Biochemist: The target is the PTS system IIA component, Glc family, from Bacillota.

Target sequence: MGIFKKKIEINCPIEGKVSPLEYCPDEVFSKGMTGEGVVIFPTGNIVYAPYDCKVEFIFESKHAIALKGSGIECLIHVGLDTNVLKGNGFKVFVEAGENVKQGDKLIEFDIMVLKKHHCIDATPFVFTNLNRRDITVDQYGMVDANIPFITIERK

Starting nanobody sequence: EVQLLESGGGLVQPGGSLRLSCAASGFTGVTLRESWVRQAPGKGPEWVSAINGLSGSKDYADSVKGRFTISRDNSKNTLYLQMNSLRAEDTAVYYCAKVNVEYDRIKYYRGQGTLVTVSS

Here is the predicted structure of the unmutated complex.
Amino acid sequence: MGIFKKKIEINCPIEGKVSPLEYCPDEVFSKGMTGEGVVIFPTGNIVYAPYDCKVEFIFESKHAIALKGSGIECLIHVGLDTNVLKGNGFKVFVEAGENVKQGDKLIEFDIMVLKKHHCIDATPFVFTNLNRRDITVDQYGMVDANIPFITIERK
Amino acid sequence: EVQLLESGGGLVQPGGSLRLSCAASGFTGVTLRESWVRQAPGKGPEWVSAINGLSGSKDYADSVKGRFTISRDNSKNTLYLQMNSLRAEDTAVYYCAKVNVEYDRIKYYRGQGTLVTVSS
């Protein structure tokens, strides 16, 4: 056996409806410009760490977070155009550079604030350093937070 | 003003090599992803290769793996694509692309492209 492939289980970071990324109503995400992944339409209000990772950076308006670890780089972007809220409705529990464990609370958001300001709640969860063949989505549809739903196998 | 300027395209025989360059200028913020995308005549865009802006991890489409190498010179702010063992099917306009976080927004940029023709 020449190459040993590592499988990594990724938990769903937000309770919601998981759909193929092409259903995201923002072309930068839906056409894979940021990477491959899924879009989540949230029913919960908390973003959890999907795997053991390090916080790479947090967007100034607290609506999005970049994570890295185990050869995986990902981005969770709560809602679309939510930078315009300038942090209103978002609370962050971690700092850039911090190591987090799978299931740790990262961001709490208020979906009613998004709705009040007419922001679309579609939430891309993308892997910025992987291609489609490395990613298997094990479950679409309604998924609880912290349930395994994606398997990563790097080649 | 932000710019992506591709160069290095041209006419080359099958089996030959070319190195494409993409000089980036005027960008601020954090780069999430840099990539090469190609578009053959009459075809849709095809992703070729990417380098992650944060980790430096590299990936390639199956059609070019083993023949093409993506790299970056941070001192020149320049992305490269070394293309070896070129085939007629590699004929395309090659674009570099960049995904940045600028002022809390995700922005996508693509250059104007450089033509690569592989023909005897």

Structural biologist: Every structure and effect on binding we discuss is computed, not measured.

Biochemist: Numbering sequentially along each chain, the first variant has the binder replacements S57Q and D104L. What happens?

Structural biologist: Ser57 in CDR2 grazes target Asn129. Asp104 in CDR3 nestles against the target's Phe59 to His63 loop and Asn83, hydrogen bonding to Ser61 and the backbone of Glu60 and Ser61. The variant is predicted to bind much more weakly. No reliable pose emerges, though leucine's inability to make those bonds may contribute.

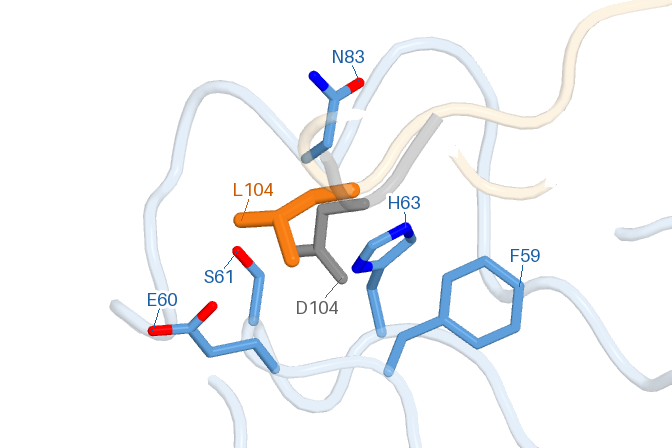
D104L by target Glu60 and Ser61, with the old side chain gray, the new one orange and target residues blue. Here and below, any dashes link polar atoms that lie close in one sampled model; the text follows the consensus of the predictions, so the two can differ.

Biochemist: What about D104R with R105K?

Structural biologist: Asp104 holds that loop, while its neighbour Arg105 rests on target Asn83. The pair is predicted to weaken binding. Arg104 forms a salt bridge with target Glu60, but lacks the backbone bonds and approaches the target's positive Lys86, which may outweigh the gain. Lys105 keeps the Asn83 contact.

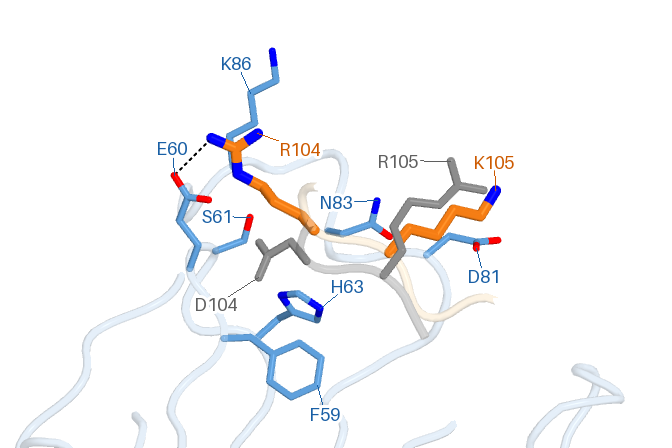
D104R and R105K with target Glu60, Ser61, Asn83 and Lys86.

Biochemist: And L32N with D104Y?

Structural biologist: Leu32 in CDR1 lies against target Phe57, and Asp104 bonds to the target loop. Predicted binding is far weaker, with no trustworthy pose. Asparagine may cover an aromatic ring poorly, and tyrosine may be too bulky for aspartate's site.

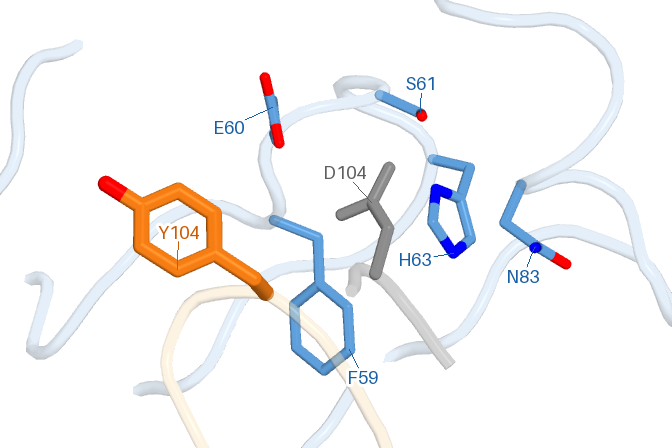
D104Y beside target Phe59, Glu60 and Ser61.

Biochemist: What does L54I do alone?

Structural biologist: Leu54 in CDR2 touches target Glu56. This variant is predicted to bind more tightly and becomes the baseline. Ile54 still touches Glu56, but the binder shifts: framework Glu46 pairs with target Arg133, Trp47 meets target Asn129, and Arg33 meets target Thr128, while some CDR2 hydrogen bonds disappear. Branching nearer the backbone may favor this new seating.

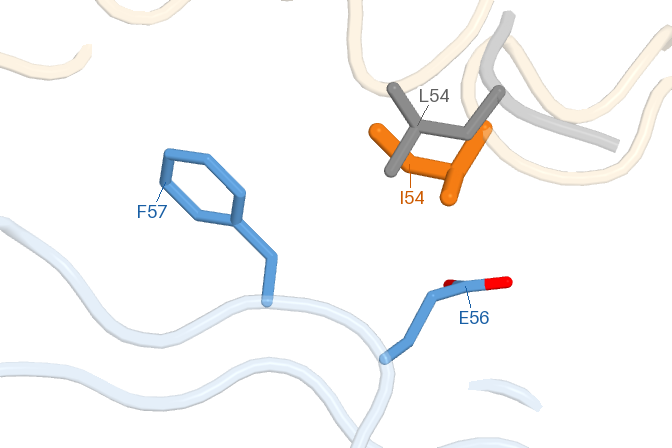
L54I near target Glu56 and Phe57, with the old binder laid onto the new pose.

Biochemist: How about E34M with V99L?

Structural biologist: Neither Glu34 in CDR1 nor Val99 in CDR3 consistently touches the target. Together the replacements are predicted to strengthen binding, and both are kept. Met34 makes no lasting contact, and Leu99 only brushes target Thr34 and Thr128. Elsewhere, binder Tyr60 and Lys65 gain hydrogen bonds to target Arg154 and Lys155, so the benefit may be indirect.

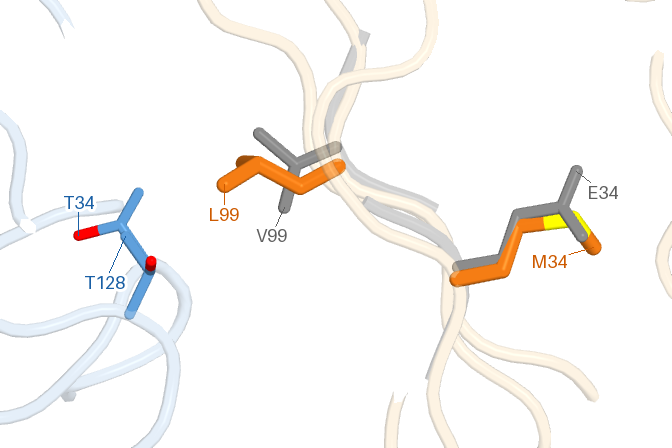
V99L and E34M with target Thr34 and Thr128.

Biochemist: What comes of D59L and Y108W?

Structural biologist: Asp59 in CDR2 hydrogen bonds to target Asn129 and forms a salt bridge with Arg154. Tyr108 in CDR3 leans on target Met33. The variant is predicted to bind far more weakly. Leu59 and Trp108 still touch Asn129 and Met33, but aspartate's polar links vanish, as do the new Tyr60 and Lys65 bonds. A looser hold on the target's C-terminus is a plausible cause.

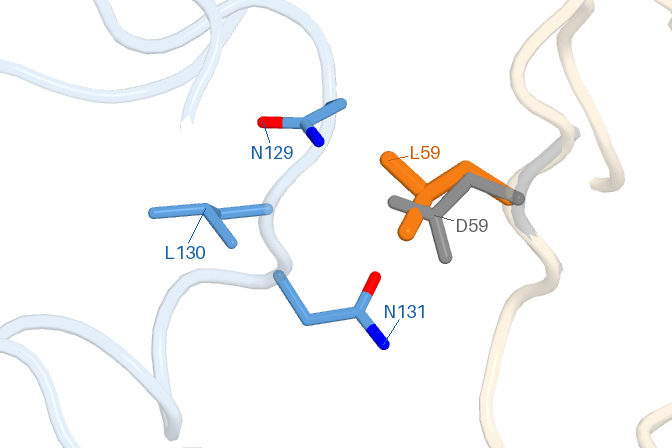
D59L by target Asn129, Leu130 and Asn131, with the old binder laid onto the new pose.

Biochemist: And the reversions I54L and L99V?

Structural biologist: Ile54 sits on target Glu56, and Leu99 skims target Thr34 and Thr128. Reverting both is predicted to weaken binding greatly. Leu54 adds contact with target Phe57 and Val99 meets target Met33, while binder Trp47 and Asn52 lose some packing. The local contacts don't explain so large a drop.

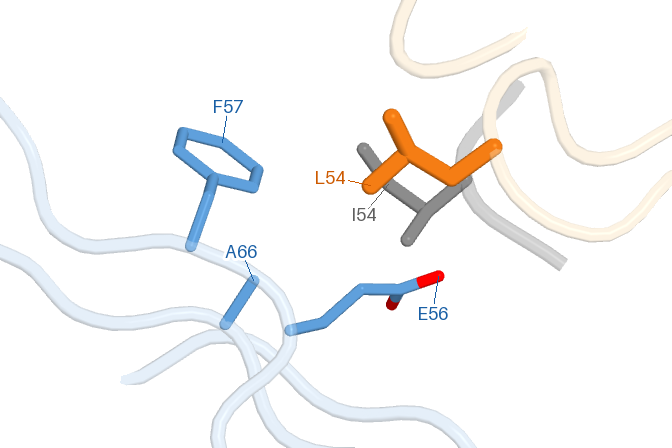
I54L near target Glu56, Phe57 and Ala66, with the old binder laid onto the new pose.

Biochemist: Suppose I54L comes with R105L instead?

Structural biologist: Ile54 touches target Glu56, and Arg105 now has a salt bridge to target Asp81 besides touching Asn83. Much weaker binding is predicted. Leu54 again reaches target Phe57, and Leu105 keeps Asn83 but cannot pair with Asp81. Both the lost charge and the reversal of a helpful replacement may count.

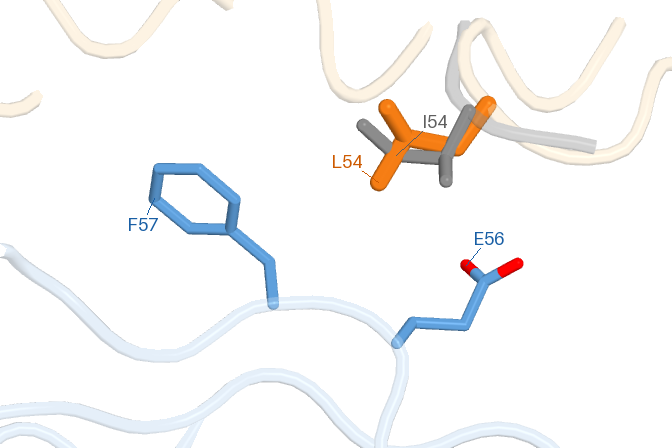
I54L with target Glu56 and Phe57.

Biochemist: What about S55G?

Structural biologist: Ser55 in CDR2 hydrogen bonds to target Lys68. This single replacement is predicted to weaken binding sharply. Gly55 hardly reaches target Lys68 or Glu73, and binder Leu32, Arg33 and Glu46 lose contacts too. Glycine removes the side chain and frees the backbone, which may unsettle the wider interface.

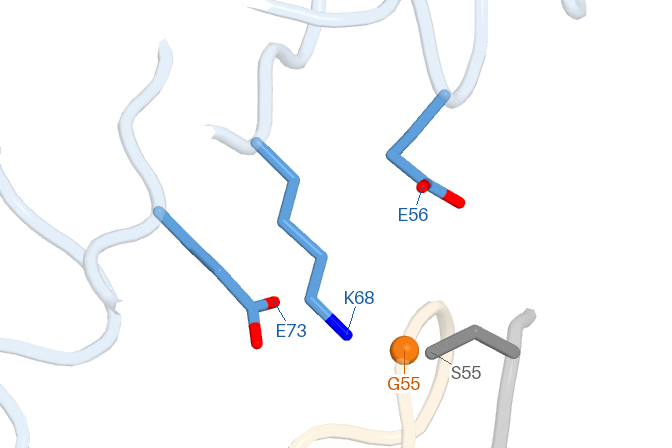
S55G among target Glu56, Lys68 and Glu73.

Biochemist: And S55L with I106L?

Structural biologist: Ser55 has that Lys68 bond, and Ile106 in CDR3 lies on target Phe59 and Leu75. The variant is predicted to bind more tightly, making it the baseline. Leu55 rests along target Lys68, so a hydrogen bond there seems dispensable. Leu106 adds target Phe29, perhaps filling this hydrophobic patch better, and binder Arg33 gains a salt bridge to target Glu56. Neither replacement can take sole credit.

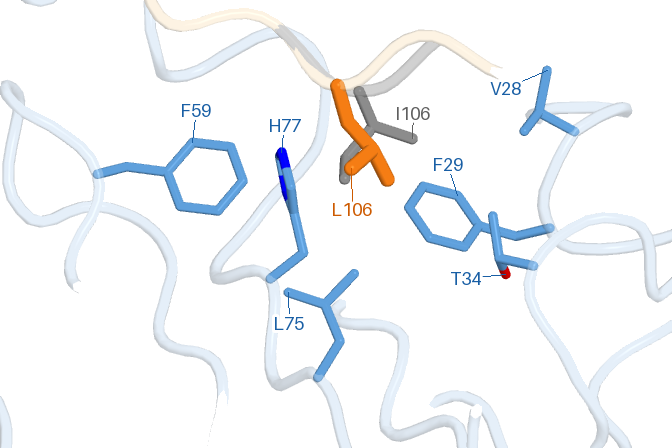
I106L with target Phe29, Phe59 and Leu75.

Biochemist: How does L99V with R105K fare?

Structural biologist: Leu99 lightly touches target Thr34 and Thr128, while Arg105 engages target Asp81 and Asn83. The pair is predicted to weaken binding greatly. The pose moves, Val99 meets target Met33, Lys105 loses Asp81, and binder Arg33 loses its salt bridges. Lysine may lack the reach and geometry of arginine, or the smaller valine may reseat the binder.

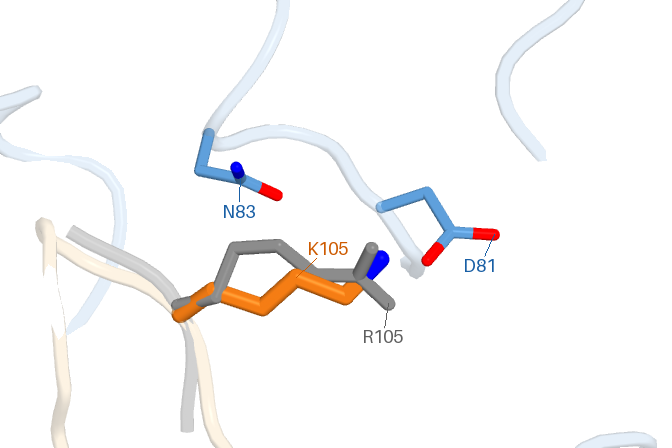
R105K beside target Asp81 and Asn83.

Biochemist: What happens with R33Q and V101I?

Structural biologist: Arg33 in CDR1 pairs with target Glu56 and Glu73 and hydrogen bonds to Thr128. Val101 in CDR3 covers target Phe57 and Phe59. Predicted binding is about the same, so the baseline stays. Gln33 bonds to the Thr128 backbone, and Ile101 touches both rings. Those salt bridges may add little, unless isoleucine offsets their loss.

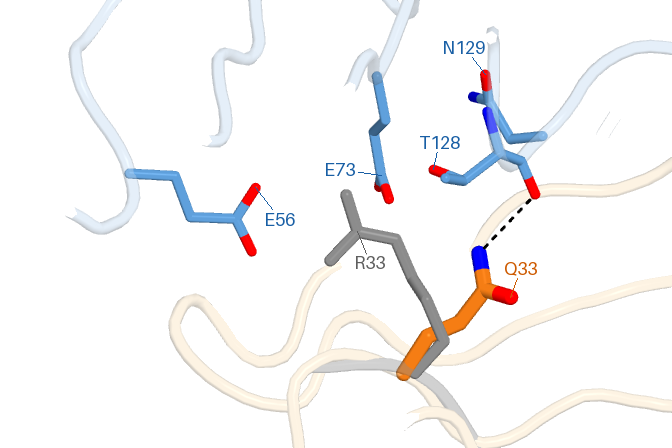
R33Q with target Glu56, Glu73 and Thr128.

Biochemist: And D59Y with L106I?

Structural biologist: Asp59 links to target Asn129 and Arg154, and Leu106 contacts target Phe29, Phe59 and Leu75. This variant is predicted to bind much more weakly. Tyr59 touches target Gly71 and Asn129 and bonds to Glu73, but forfeits the Arg154 salt bridge. Ile106 gives up Phe29. Either loss could outweigh the added contacts.

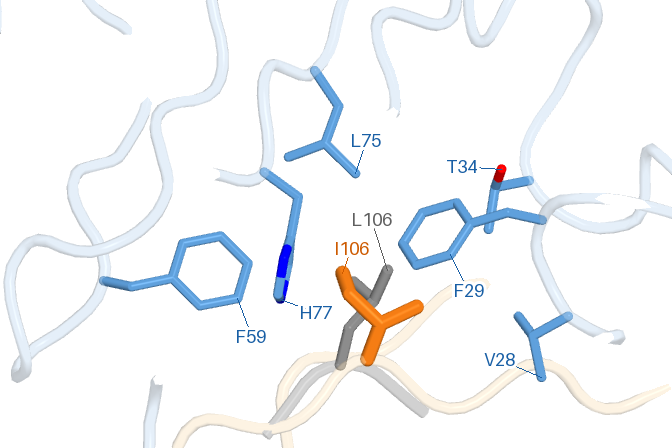
L106I by target Phe29, Phe59 and Leu75.

Biochemist: What about D59G with D104E?

Structural biologist: Asp59 has those same partners, and Asp104 still grips the target loop around Ser61. The replacements are predicted to weaken binding. Gly59 makes no persistent contact. Glu104 retains the backbone bonds but loses the bond to the Ser61 side chain and much of the packing, suggesting that it is too long. Its share of the loss is unclear.

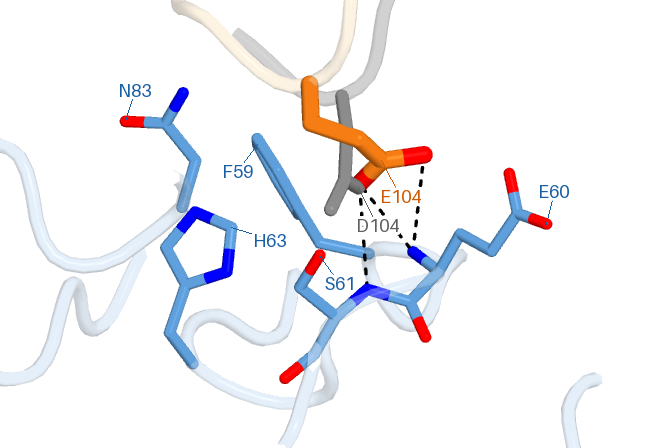
D104E with target Glu60, Ser61 and His63.

Biochemist: How do L32Y and N52K turn out?

Structural biologist: Leu32 touches target Phe57, and Asn52 in CDR2 hydrogen bonds to target Glu56 and Glu73. The variant is predicted to bind far more weakly, and its placement is too uncertain to read contacts from. Lysine would complement those acids in charge, so crowding by either larger residue is one possibility.

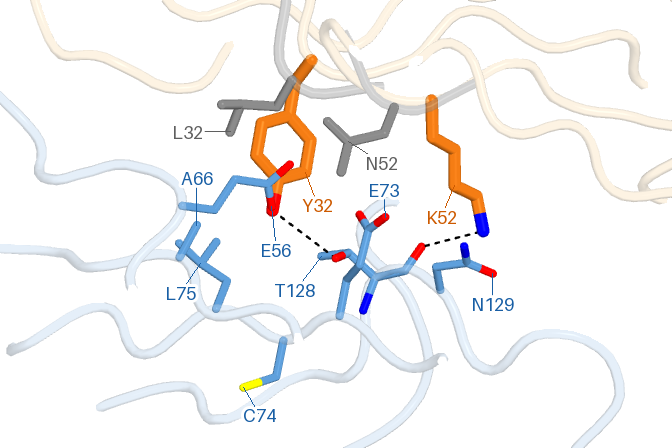
N52K and L32Y with target Glu56, Glu73 and Thr128.

Biochemist: And D104I with R105K?

Structural biologist: Asp104 bonds to target Glu60 and Ser61, and Arg105 pairs with target Asp81. A large weakening of binding is predicted. Ile104 touches target Glu60 and Asn83 without hydrogen bonding, and Lys105 scarcely reaches Asp81 or Asn83. CDR3 probably loses its polar anchoring.

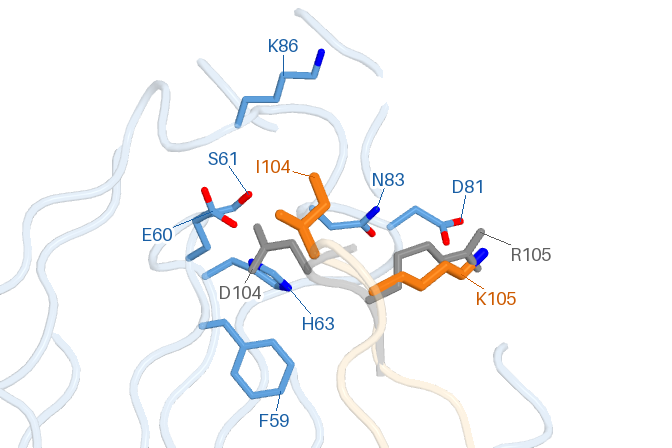
D104I and R105K near target Glu60, Ser61, Asp81 and Asn83.

Biochemist: What do V30I and M34E do?

Structural biologist: Val30 in CDR1 rests on target Phe57, while Met34 has no regular target partner. Binding is predicted to be essentially unchanged, and the baseline stands. Ile30 keeps Phe57, and Glu34 likewise finds no partner. This hints that V99L mattered more than E34M earlier, though neither appears alone.

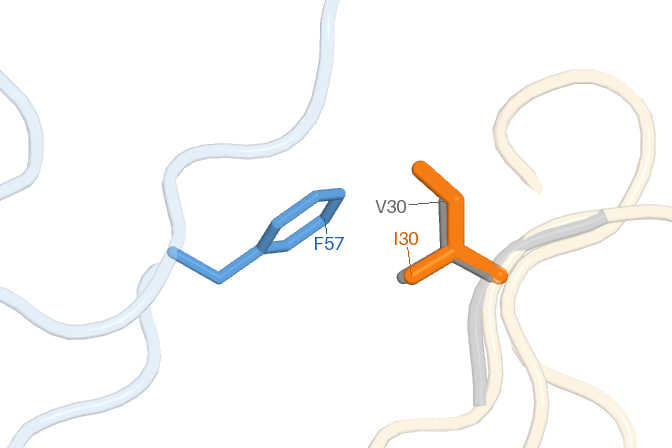
V30I beside target Phe57.

Biochemist: Which design is best overall?

Structural biologist: The one carrying E34M, L54I, S55L, V99L and I106L. It is predicted to bind much more tightly than the starting nanobody, with a confidently modelled interface.

Its sequence: EVQLLESGGGLVQPGGSLRLSCAASGFTGVTLRMSWVRQAPGKGPEWVSAINGILGSKDYADSVKGRFTISRDNSKNTLYLQMNSLRAEDTAVYYCAKLNVEYDRLKYYRGQGTLVTVSS

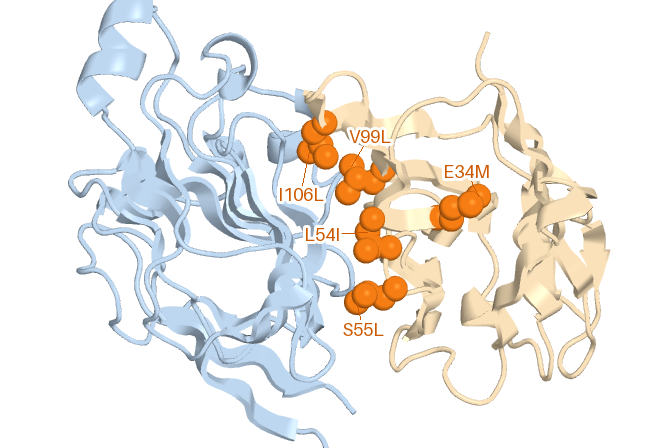
The final complex, with the target pale blue, the binder pale orange and side chains that differ from the start as orange spheres.

Biochemist: So what does this target want from a binder?

Structural biologist: The predictions favor aliphatic side chains over its hydrophobic surface: binder Val30, Leu32 and Val101 around target Phe57, and Leu106 against target Phe29, Phe59 and Leu75. Isoleucine appears tolerated at 30 and 101.

They also favor closely fitted polar groups: binder Asp104 at the target's Glu60 and Ser61, Arg105 at target Asp81, Asp59 at target Asn129 and Arg154, and Asn52 between target Glu56 and Glu73. Every variant altering one of these is predicted to bind more weakly, even where charge is conserved, though each carries a second replacement. The charge on binder Arg33 seems less important.

For seating the binder, the predictions prefer isoleucine at 54, a side chain at 55 that reaches target Lys68, and probably leucine at 99. They argue against glycine at 55, enlarging 32 and 52 together, and trading the polar anchors for hydrophobic bulk.